# A helical minibinder against an amylopullulanase

Target, from a Pelotomaculum amylopullulanase (possibly a single domain): MSLTWTAVTGATSYNVKRANTAGGSYTTLATIVTETNYSDTIITNGTTYYYVVTAVNANGESGNSNEVSVTPQEPQPGSPTVYRLQQTMLK

Starting binder, 94 residues: SKEEEREFERAGDKLINIFSKKVKELVDLSDEDFEEMRDIFDDYADDLKRSDDPDEVFEEYKERIREKFEDDPQAFKYFKNILKAILIAKRQAQ

Modelled complex:
Amino acid sequence: MSLTWTAVTGATSYNVKRANTAGGSYTTLATIVTETNYSDTIITNGTTYYYVVTAVNANGESGNSNEVSVTPQEPQPGSPTVYRLQQTMLK
Amino acid sequence: SKEEEREFERAGDKLINIFSKKVKELVDLSDEDFEEMRDIFDDYADDLKRSDDPDEVFEEYKERIREKFEDDPQAFKYFKNILKAILIAKRQAQ
């Protein structure tokens, strides 16, 4: 499961958080993330996960981003990067 | 400018404090090793403040930390990311 987000002006890092319930109790998956992407590899196919990201600067941590939900599917070996985003971009 | 340097000094100190508390929960290091790392970050921030090439300073300290934590890639990752966050704060103060 890969997340990406738009860089927040003034942020020096981010926290990535996950819950099993929409708007639920989030746990922090990664802290001090300096990129604007994160890969969650500890997931179960068929389970829905809910993600938020917060931005951090010297004065503290922001509120949560919009929540995104994803239900991972069984990986499809050999599926090119085109099968989702590239198929859309090739159209 | 002196105001830009003071702004970075404040932000750097705050970031080092925030991140040291967080990493202490996540990495199993002695209090002595944490104090050594705190000193390294203070030196790093000072070198960034004075440097014409902050990217080079970052790379030098990254390699120093890599060598120190050859056997602990999780610790290296957190400390490298702290170096990067401080570098970002340096650039924002300019």

The site comprised the target's strand residues T12, S13 and V56 and its loop residues G10, A11, T31, I32, T34, N57, A58 and N59. The binder met this surface with helices 1 and 4.

Every structure and binding outcome here came from computation rather than experiment. Each variant was made from, and compared with, the best design so far, called the reference. All substitutions were in the binder.

## 1. E4→K

E4, in helix 1, had no steady contact with the target. Of the two designs, neither was predicted to be the better binder, and the starting design remained the reference. Lysine also stayed clear of the target, which probably left the charge reversal with little to act on.

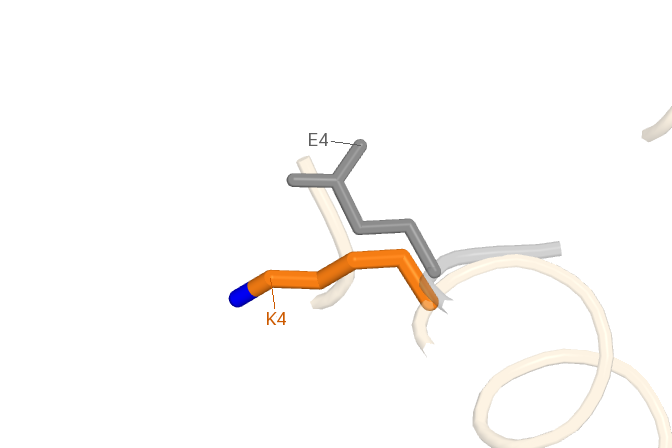
E4→K, with the old side chain gray and the new one orange; target residues, blue in these close-ups, are too distant to appear here. Throughout, dashed lines are the polar contacts of just the one model drawn; the discussion ignores those that don't recur across predictions.

## 2. G12→A and F19→L

In helix 1, G12 made no steady target contact, while F19 rested against the target's I32. This variant was predicted to be a stronger binder and became the reference.

L19 still lay against I32 and A12 gained no partner, so the contacts did not explain the improvement. Alanine favors a helix more than glycine does and may have steadied helix 1, but the two effects were not separated.

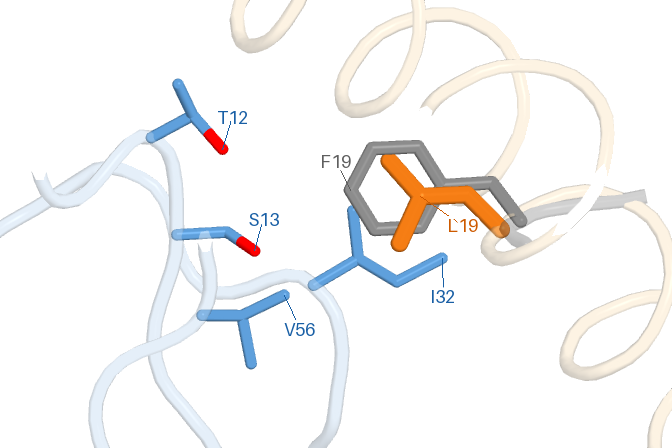
F19→L beside the target's T12, S13, I32 and V56.

## 3. I18→M

I18, in helix 1, only grazed the target's N57 and A58. The variant showed improved predicted binding, and M18 was carried forward.

Methionine settled against V56 and A58, and the binder's N81 gained a contact with T34. The longer, unbranched side chain plausibly reached a nonpolar patch that isoleucine could not.

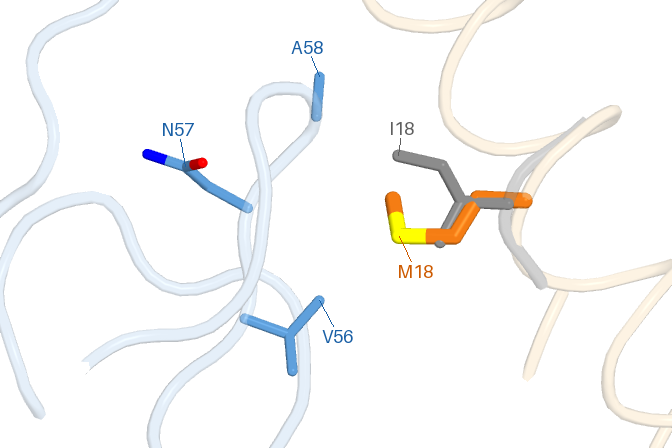
I18→M beside the target's V56, N57 and A58.

## 4. A11→V, E35→R, F69→Y and Q92→L

The binder's A11, in helix 1, brushed A58, while E35 in helix 2 and F69 in a loop had no steady target partner. Q92, in helix 4, lay against G10 and hydrogen-bonded to the backbone of the target's A11. Predicted binding favored neither design, and the reference stood.

L92 kept the contact with G10 but could not form the hydrogen bond. V11 still only brushed A58, and R35 and Y69 stayed off the target. The bond appeared dispensable, although the other substitutions could have masked a cost.

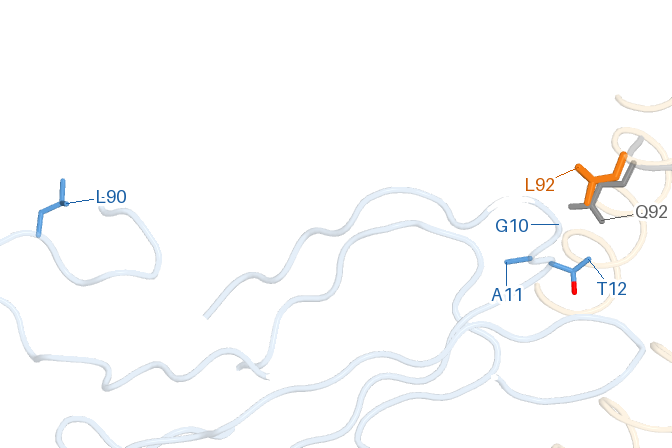
Q92→L beside the target's G10, A11, T12 and L90.

## 5. K84→E and Q92→T

Both positions lay in helix 4, with K84 against the target's T34 and Q92 at the G10–A11 loop. The variant was predicted to be a weaker binder and was set aside.

E84 remained against T34 and added a hydrogen bond to it, but T92 lost steady contact with the target, and M18 left A58. Threonine may have been too short to reach the loop, though the charge reversal at 84 could also have contributed.

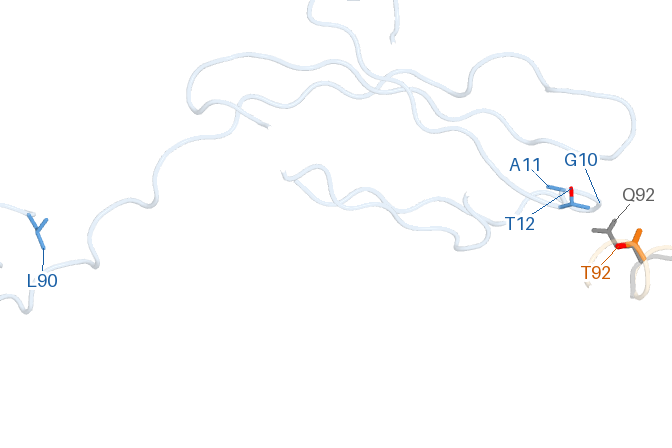
Q92→T beside the target's G10, A11, T12 and L90.

## 6. K22→E

K22, in helix 1, leaned on the target's T31. The variant showed essentially unchanged predicted binding, so lysine was retained.

Glutamate hydrogen-bonded to T31 and touched both T31 and I32, while M18 lost its contacts with V56 and A58. The gain and loss may have cancelled, or neither may have counted for much.

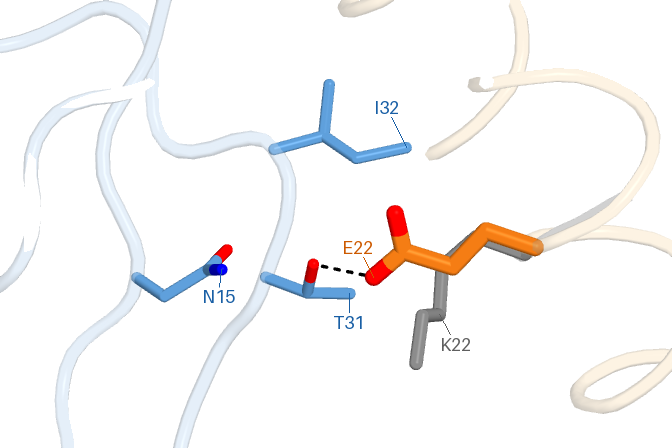
K22→E beside the target's N15, T31 and I32.

## 7. K14→Y, K22→Q, A85→Y and I88→T

In helix 1, K14 lay against A58 and hydrogen-bonded to N59, and K22 touched T31. In helix 4, A85 and I88 both rested on the target's T12. Of the two designs, the reference was by far the better predicted binder, and it was kept.

The variant could not be placed reliably on the target. Tyrosine may have crowded T12 where alanine had fitted, and threonine offered it less nonpolar surface than isoleucine. The loss of the lysine at 14 was another possible cause.

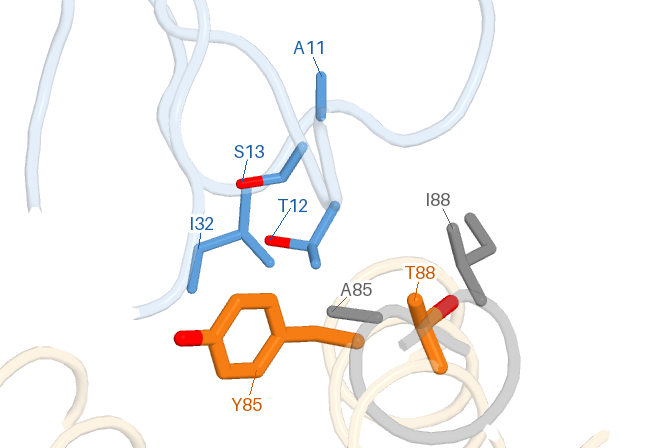
A85→Y and I88→T beside the target's A11, T12, S13 and I32.

## 8. Q92→I

Here Q92, with its G10 contact and its hydrogen bond to the backbone of the target's A11, was replaced alone. The variant was predicted to be about as effective a binder as the reference, and glutamine stayed.

Like leucine before it, isoleucine kept the G10 contact without the bond. An exposed hydrogen bond competes with water, which may explain why this one could be spared.

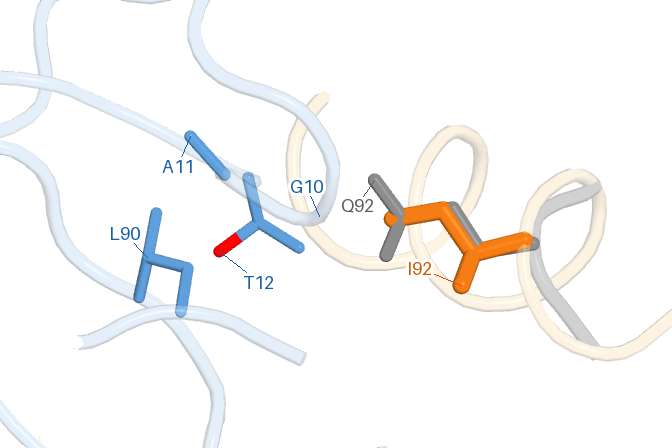
Q92→I beside the target's G10, A11, T12 and L90.

## 9. E7→H, L15→A, K84→A and A85→E

In helix 1, E7 had no steady target contact, while L15 sat against both T12 and A58. In helix 4, K84 touched T34 and A85 touched T12. The variant showed greatly reduced predicted binding and was discarded.

No dependable binding arrangement emerged. Shortening L15 probably left a gap, and E85 would have brought a charge into the close packing around T12, but no single substitution could be held responsible.

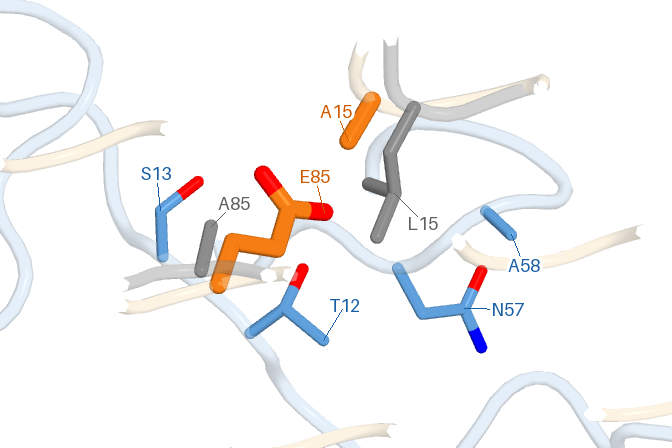
A85→E and L15→A, with the variant laid onto the earlier design's pose, beside the target's T12, S13, N57 and A58.

## 10. L15→Y

L15, which spanned the target's T12 and A58, was replaced alone. The reference was predicted to bind far better than the variant, and leucine was kept.

Tyrosine retained both contacts, reached N57 and hydrogen-bonded to T12, while M18 lost A58. These contacts did not account for so large a decline. The position may have required leucine's particular shape and nonpolar character, for which an added bond was no substitute.

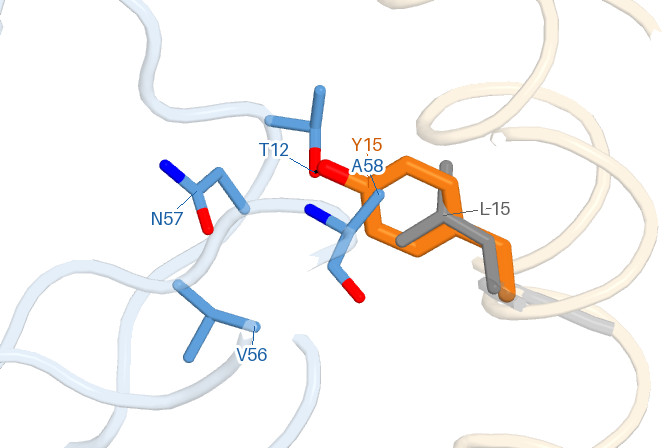
L15→Y beside the target's T12, V56, N57 and A58.

## 11. K14→M and L15→N

These helix 1 neighbors both touched the target's A58, with K14 also bonding to N59 and L15 resting on T12. The variant was predicted to be a much weaker binder, and the reference stood.

Its position on the target was uncertain. Methionine could not replace lysine's hydrogen bond, and asparagine put a polar amide where leucine had offered hydrocarbon. Either change could have contributed.

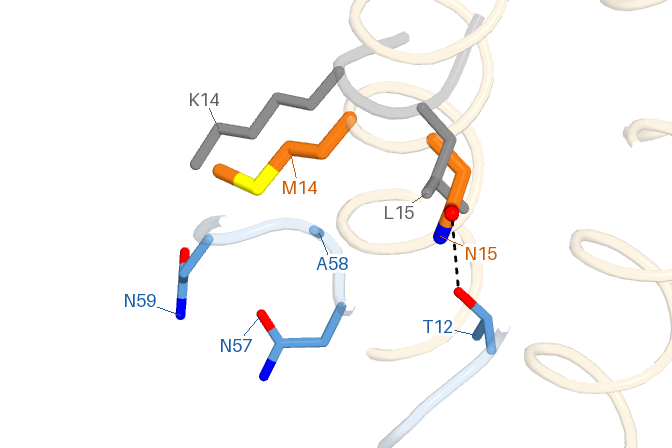
L15→N and K14→M beside the target's T12, N57, A58 and N59.

## 12. L15→R and Q92→M

L15 lay against the target's T12 and A58, and Q92 met the G10–A11 loop. The variant showed sharply reduced predicted binding and was not carried forward.

Again, no reliable placement was found. Because position 92 had accepted other nonpolar residues, the likelier cause was arginine, a long, charged side chain in a space suited to leucine.

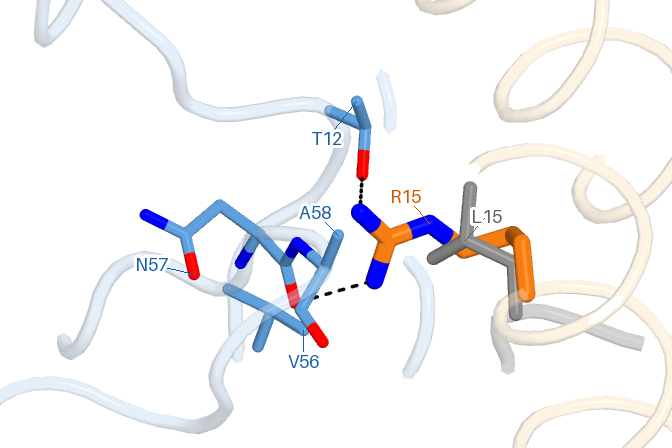
L15→R beside the target's T12, V56, N57 and A58.

## 13. A11→V, L19→Y, E60→R and E70→P

The binder's A11 brushed A58, and L19 lay against I32. E60 in helix 3 and E70 in a loop had no steady target contact. Of the two designs, the better predicted binder was the variant, which became the reference with all four substitutions.

Y19 hydrogen-bonded to the target's T12 and S13 and packed against S13, I32 and V56. V11 still only brushed A58, and R60 and P70 stayed off the target. M18 lost A58 and N81 lost T34.

Tyrosine was the most plausible source of the gain, since its ring could cover nonpolar side chains while its hydroxyl met polar partners. It was not tested alone, however.

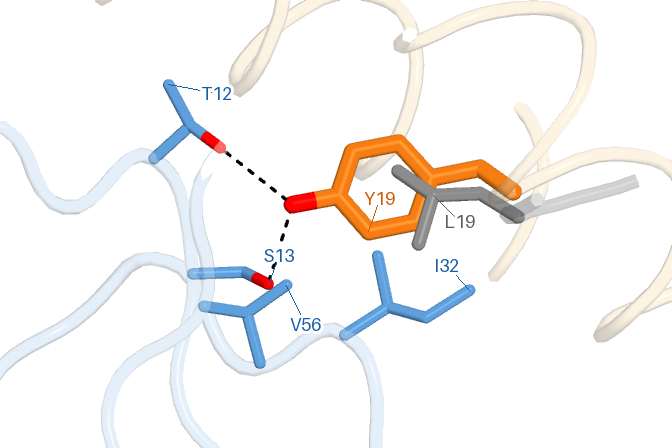
L19→Y beside the target's T12, S13, I32 and V56.

## 14. K22→E

This substitution was repeated in the new reference, where K22 still leaned on the target's T31. The variant was predicted to be an equally effective binder, and lysine was again retained.

Glutamate once more bonded to T31 and touched T31 and I32. This time no contact was lost elsewhere, which suggested that the extra bond itself was worth little.

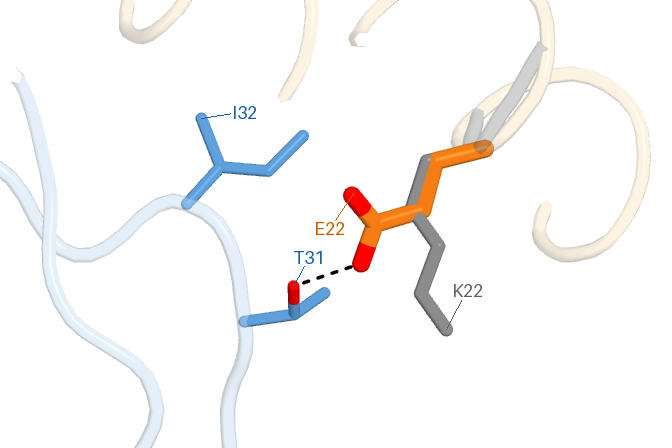
K22→E beside the target's T31 and I32.

## 15. L26→I

L26, in helix 1, made only glancing contact with the target's T31. The variant showed about the same predicted binding and was not adopted. Isoleucine's contact was just as slight, consistent with a position at the margin of the interface.

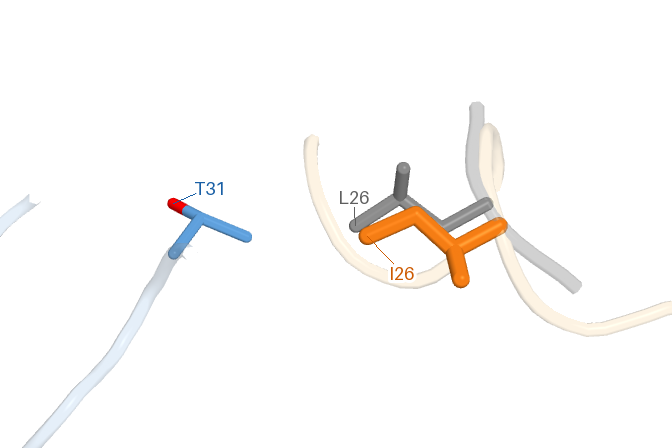
L26→I beside the target's T31.

## 16. E9→A and D42→K

Neither E9 in helix 1 nor D42 in helix 2 had a steady target partner. Neither design emerged as the better predicted binder, so the reference stood. The new residues also stayed off the target, probably too far away for the shift toward positive charge to matter.

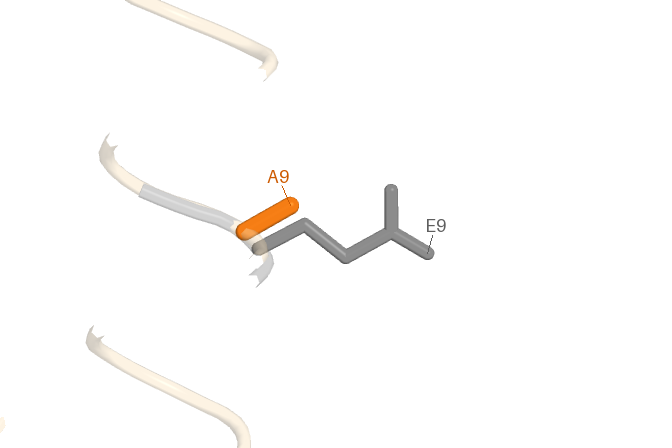
E9→A, with no target residue near enough to be drawn.

## 17. I86→L

I86 lay in helix 4 but made no steady contact with the target. The variant was predicted to bind about as well as the reference, which was kept.

Leucine likewise had no partner, although the binder's N81 picked up T34 and its I82 picked up I32. These additions were apparently too minor to help.

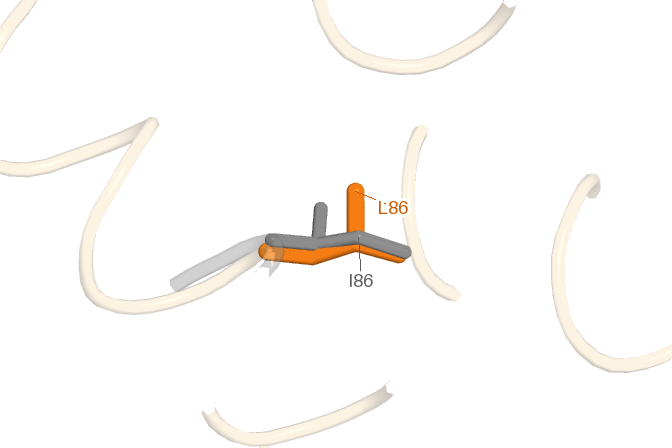
I86→L, with no target residue near enough to be drawn.

## 18. L26→V

L26, which grazed the target's T31, was exchanged for a smaller branched residue. The variant showed no clear change in predicted binding, and leucine stayed.

Valine made fuller contact with T31, and the binder's Y78 and I82 both came against I32. As with position 22, extra contact at this end of the site seemed to bring little return.

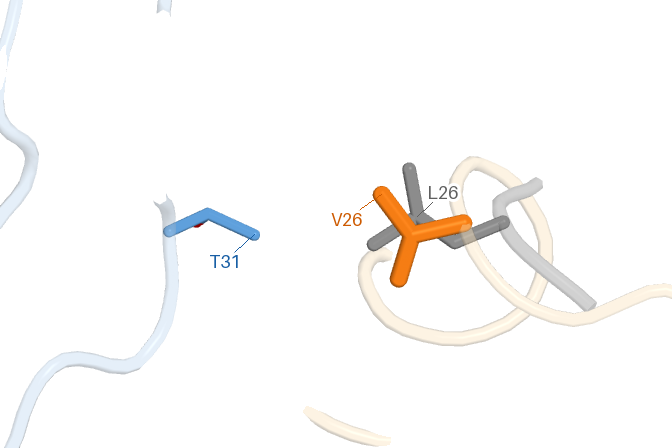
L26→V beside the target's T31.

## 19. L15→M, Y19→M, K22→D and I88→V

L15 touched the target's T12 and A58, K22 touched T31, and I88 touched T12. Y19 bonded to T12 and S13 while resting on S13, I32 and V56. The reference was by far the better predicted binder and was retained.

M19 kept only the I32 contact, and D22 scarcely reached T31. M15 and V88 kept their predecessors' partners. Losing tyrosine's interactions was the most visible explanation, although altered shapes at 15 and 88 may have added to the decline.

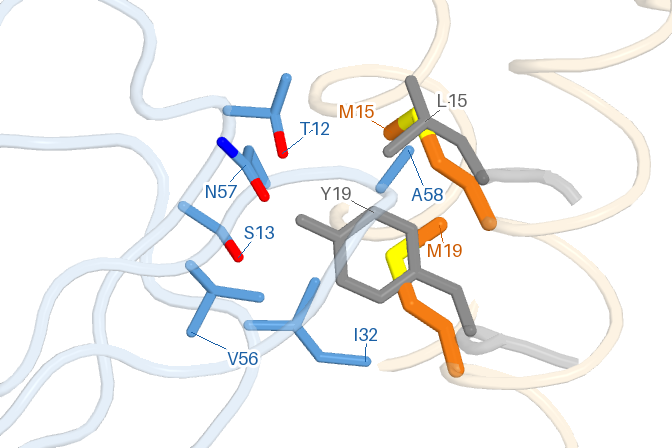
Y19→M and L15→M beside the target's T12, S13, I32, V56, N57 and A58.

## The best design and what the target favored

The best design was variant 13: SKEEEREFERVADKLINMYSKKVKELVDLSDEDFEEMRDIFDDYADDLKRSDDPDEVFERYKERIREKFPDDPQAFKYFKNILKAILIAKRQAQ

It differed from the start by A11→V, G12→A, I18→M, F19→Y, E60→R and E70→P. It was predicted to bind far better than the starting design, with a confidently modelled interface.

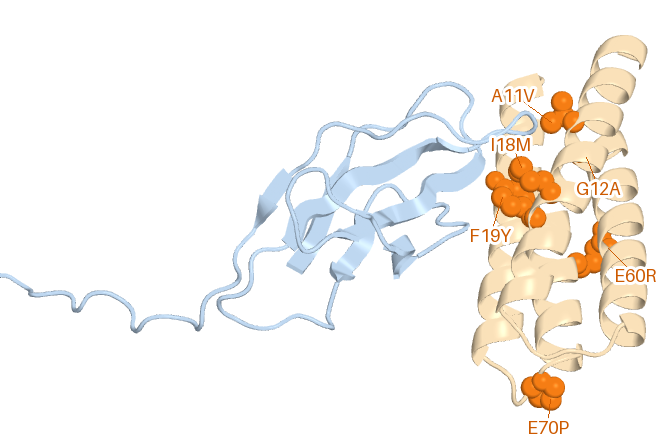
The whole final complex, with the target pale blue, the binder pale orange and the side chains that differ from the start shown as orange spheres.

The predictions favored close, largely nonpolar packing around the target's T12, I32, V56 and A58. In helix 1, this meant leucine at 15 against T12 and A58, a long, flexible methionine at 18 reaching V56, and probably tyrosine at 19, covering I32 and V56 while bonding to T12 and S13. In helix 4, a small A85 and a branched, nonpolar I88 rested on T12, though neither was varied alone.

Polar residues bordered this center, with K14 bonding to N59, N81 bonding to the backbone of I32, and K84 lying against T34. Their individual contributions were not isolated. Other edge positions were tolerant: 22 accepted lysine or glutamate, 26 accepted leucine, isoleucine or valine, and 92 accepted glutamine, leucine or isoleucine, all of which reached G10.

The predictions argued most firmly against replacing L15, since every variant that did so fared far worse. More tentatively, they disfavored bulk or charge at 85, smaller residues at 88, the loss of K14 or Y19, and a side chain at 92 too short to reach the target. Added hydrogen bonds alone were a poor guide to predicted binding, and the one design that improved on gaining them had gained broader packing as well.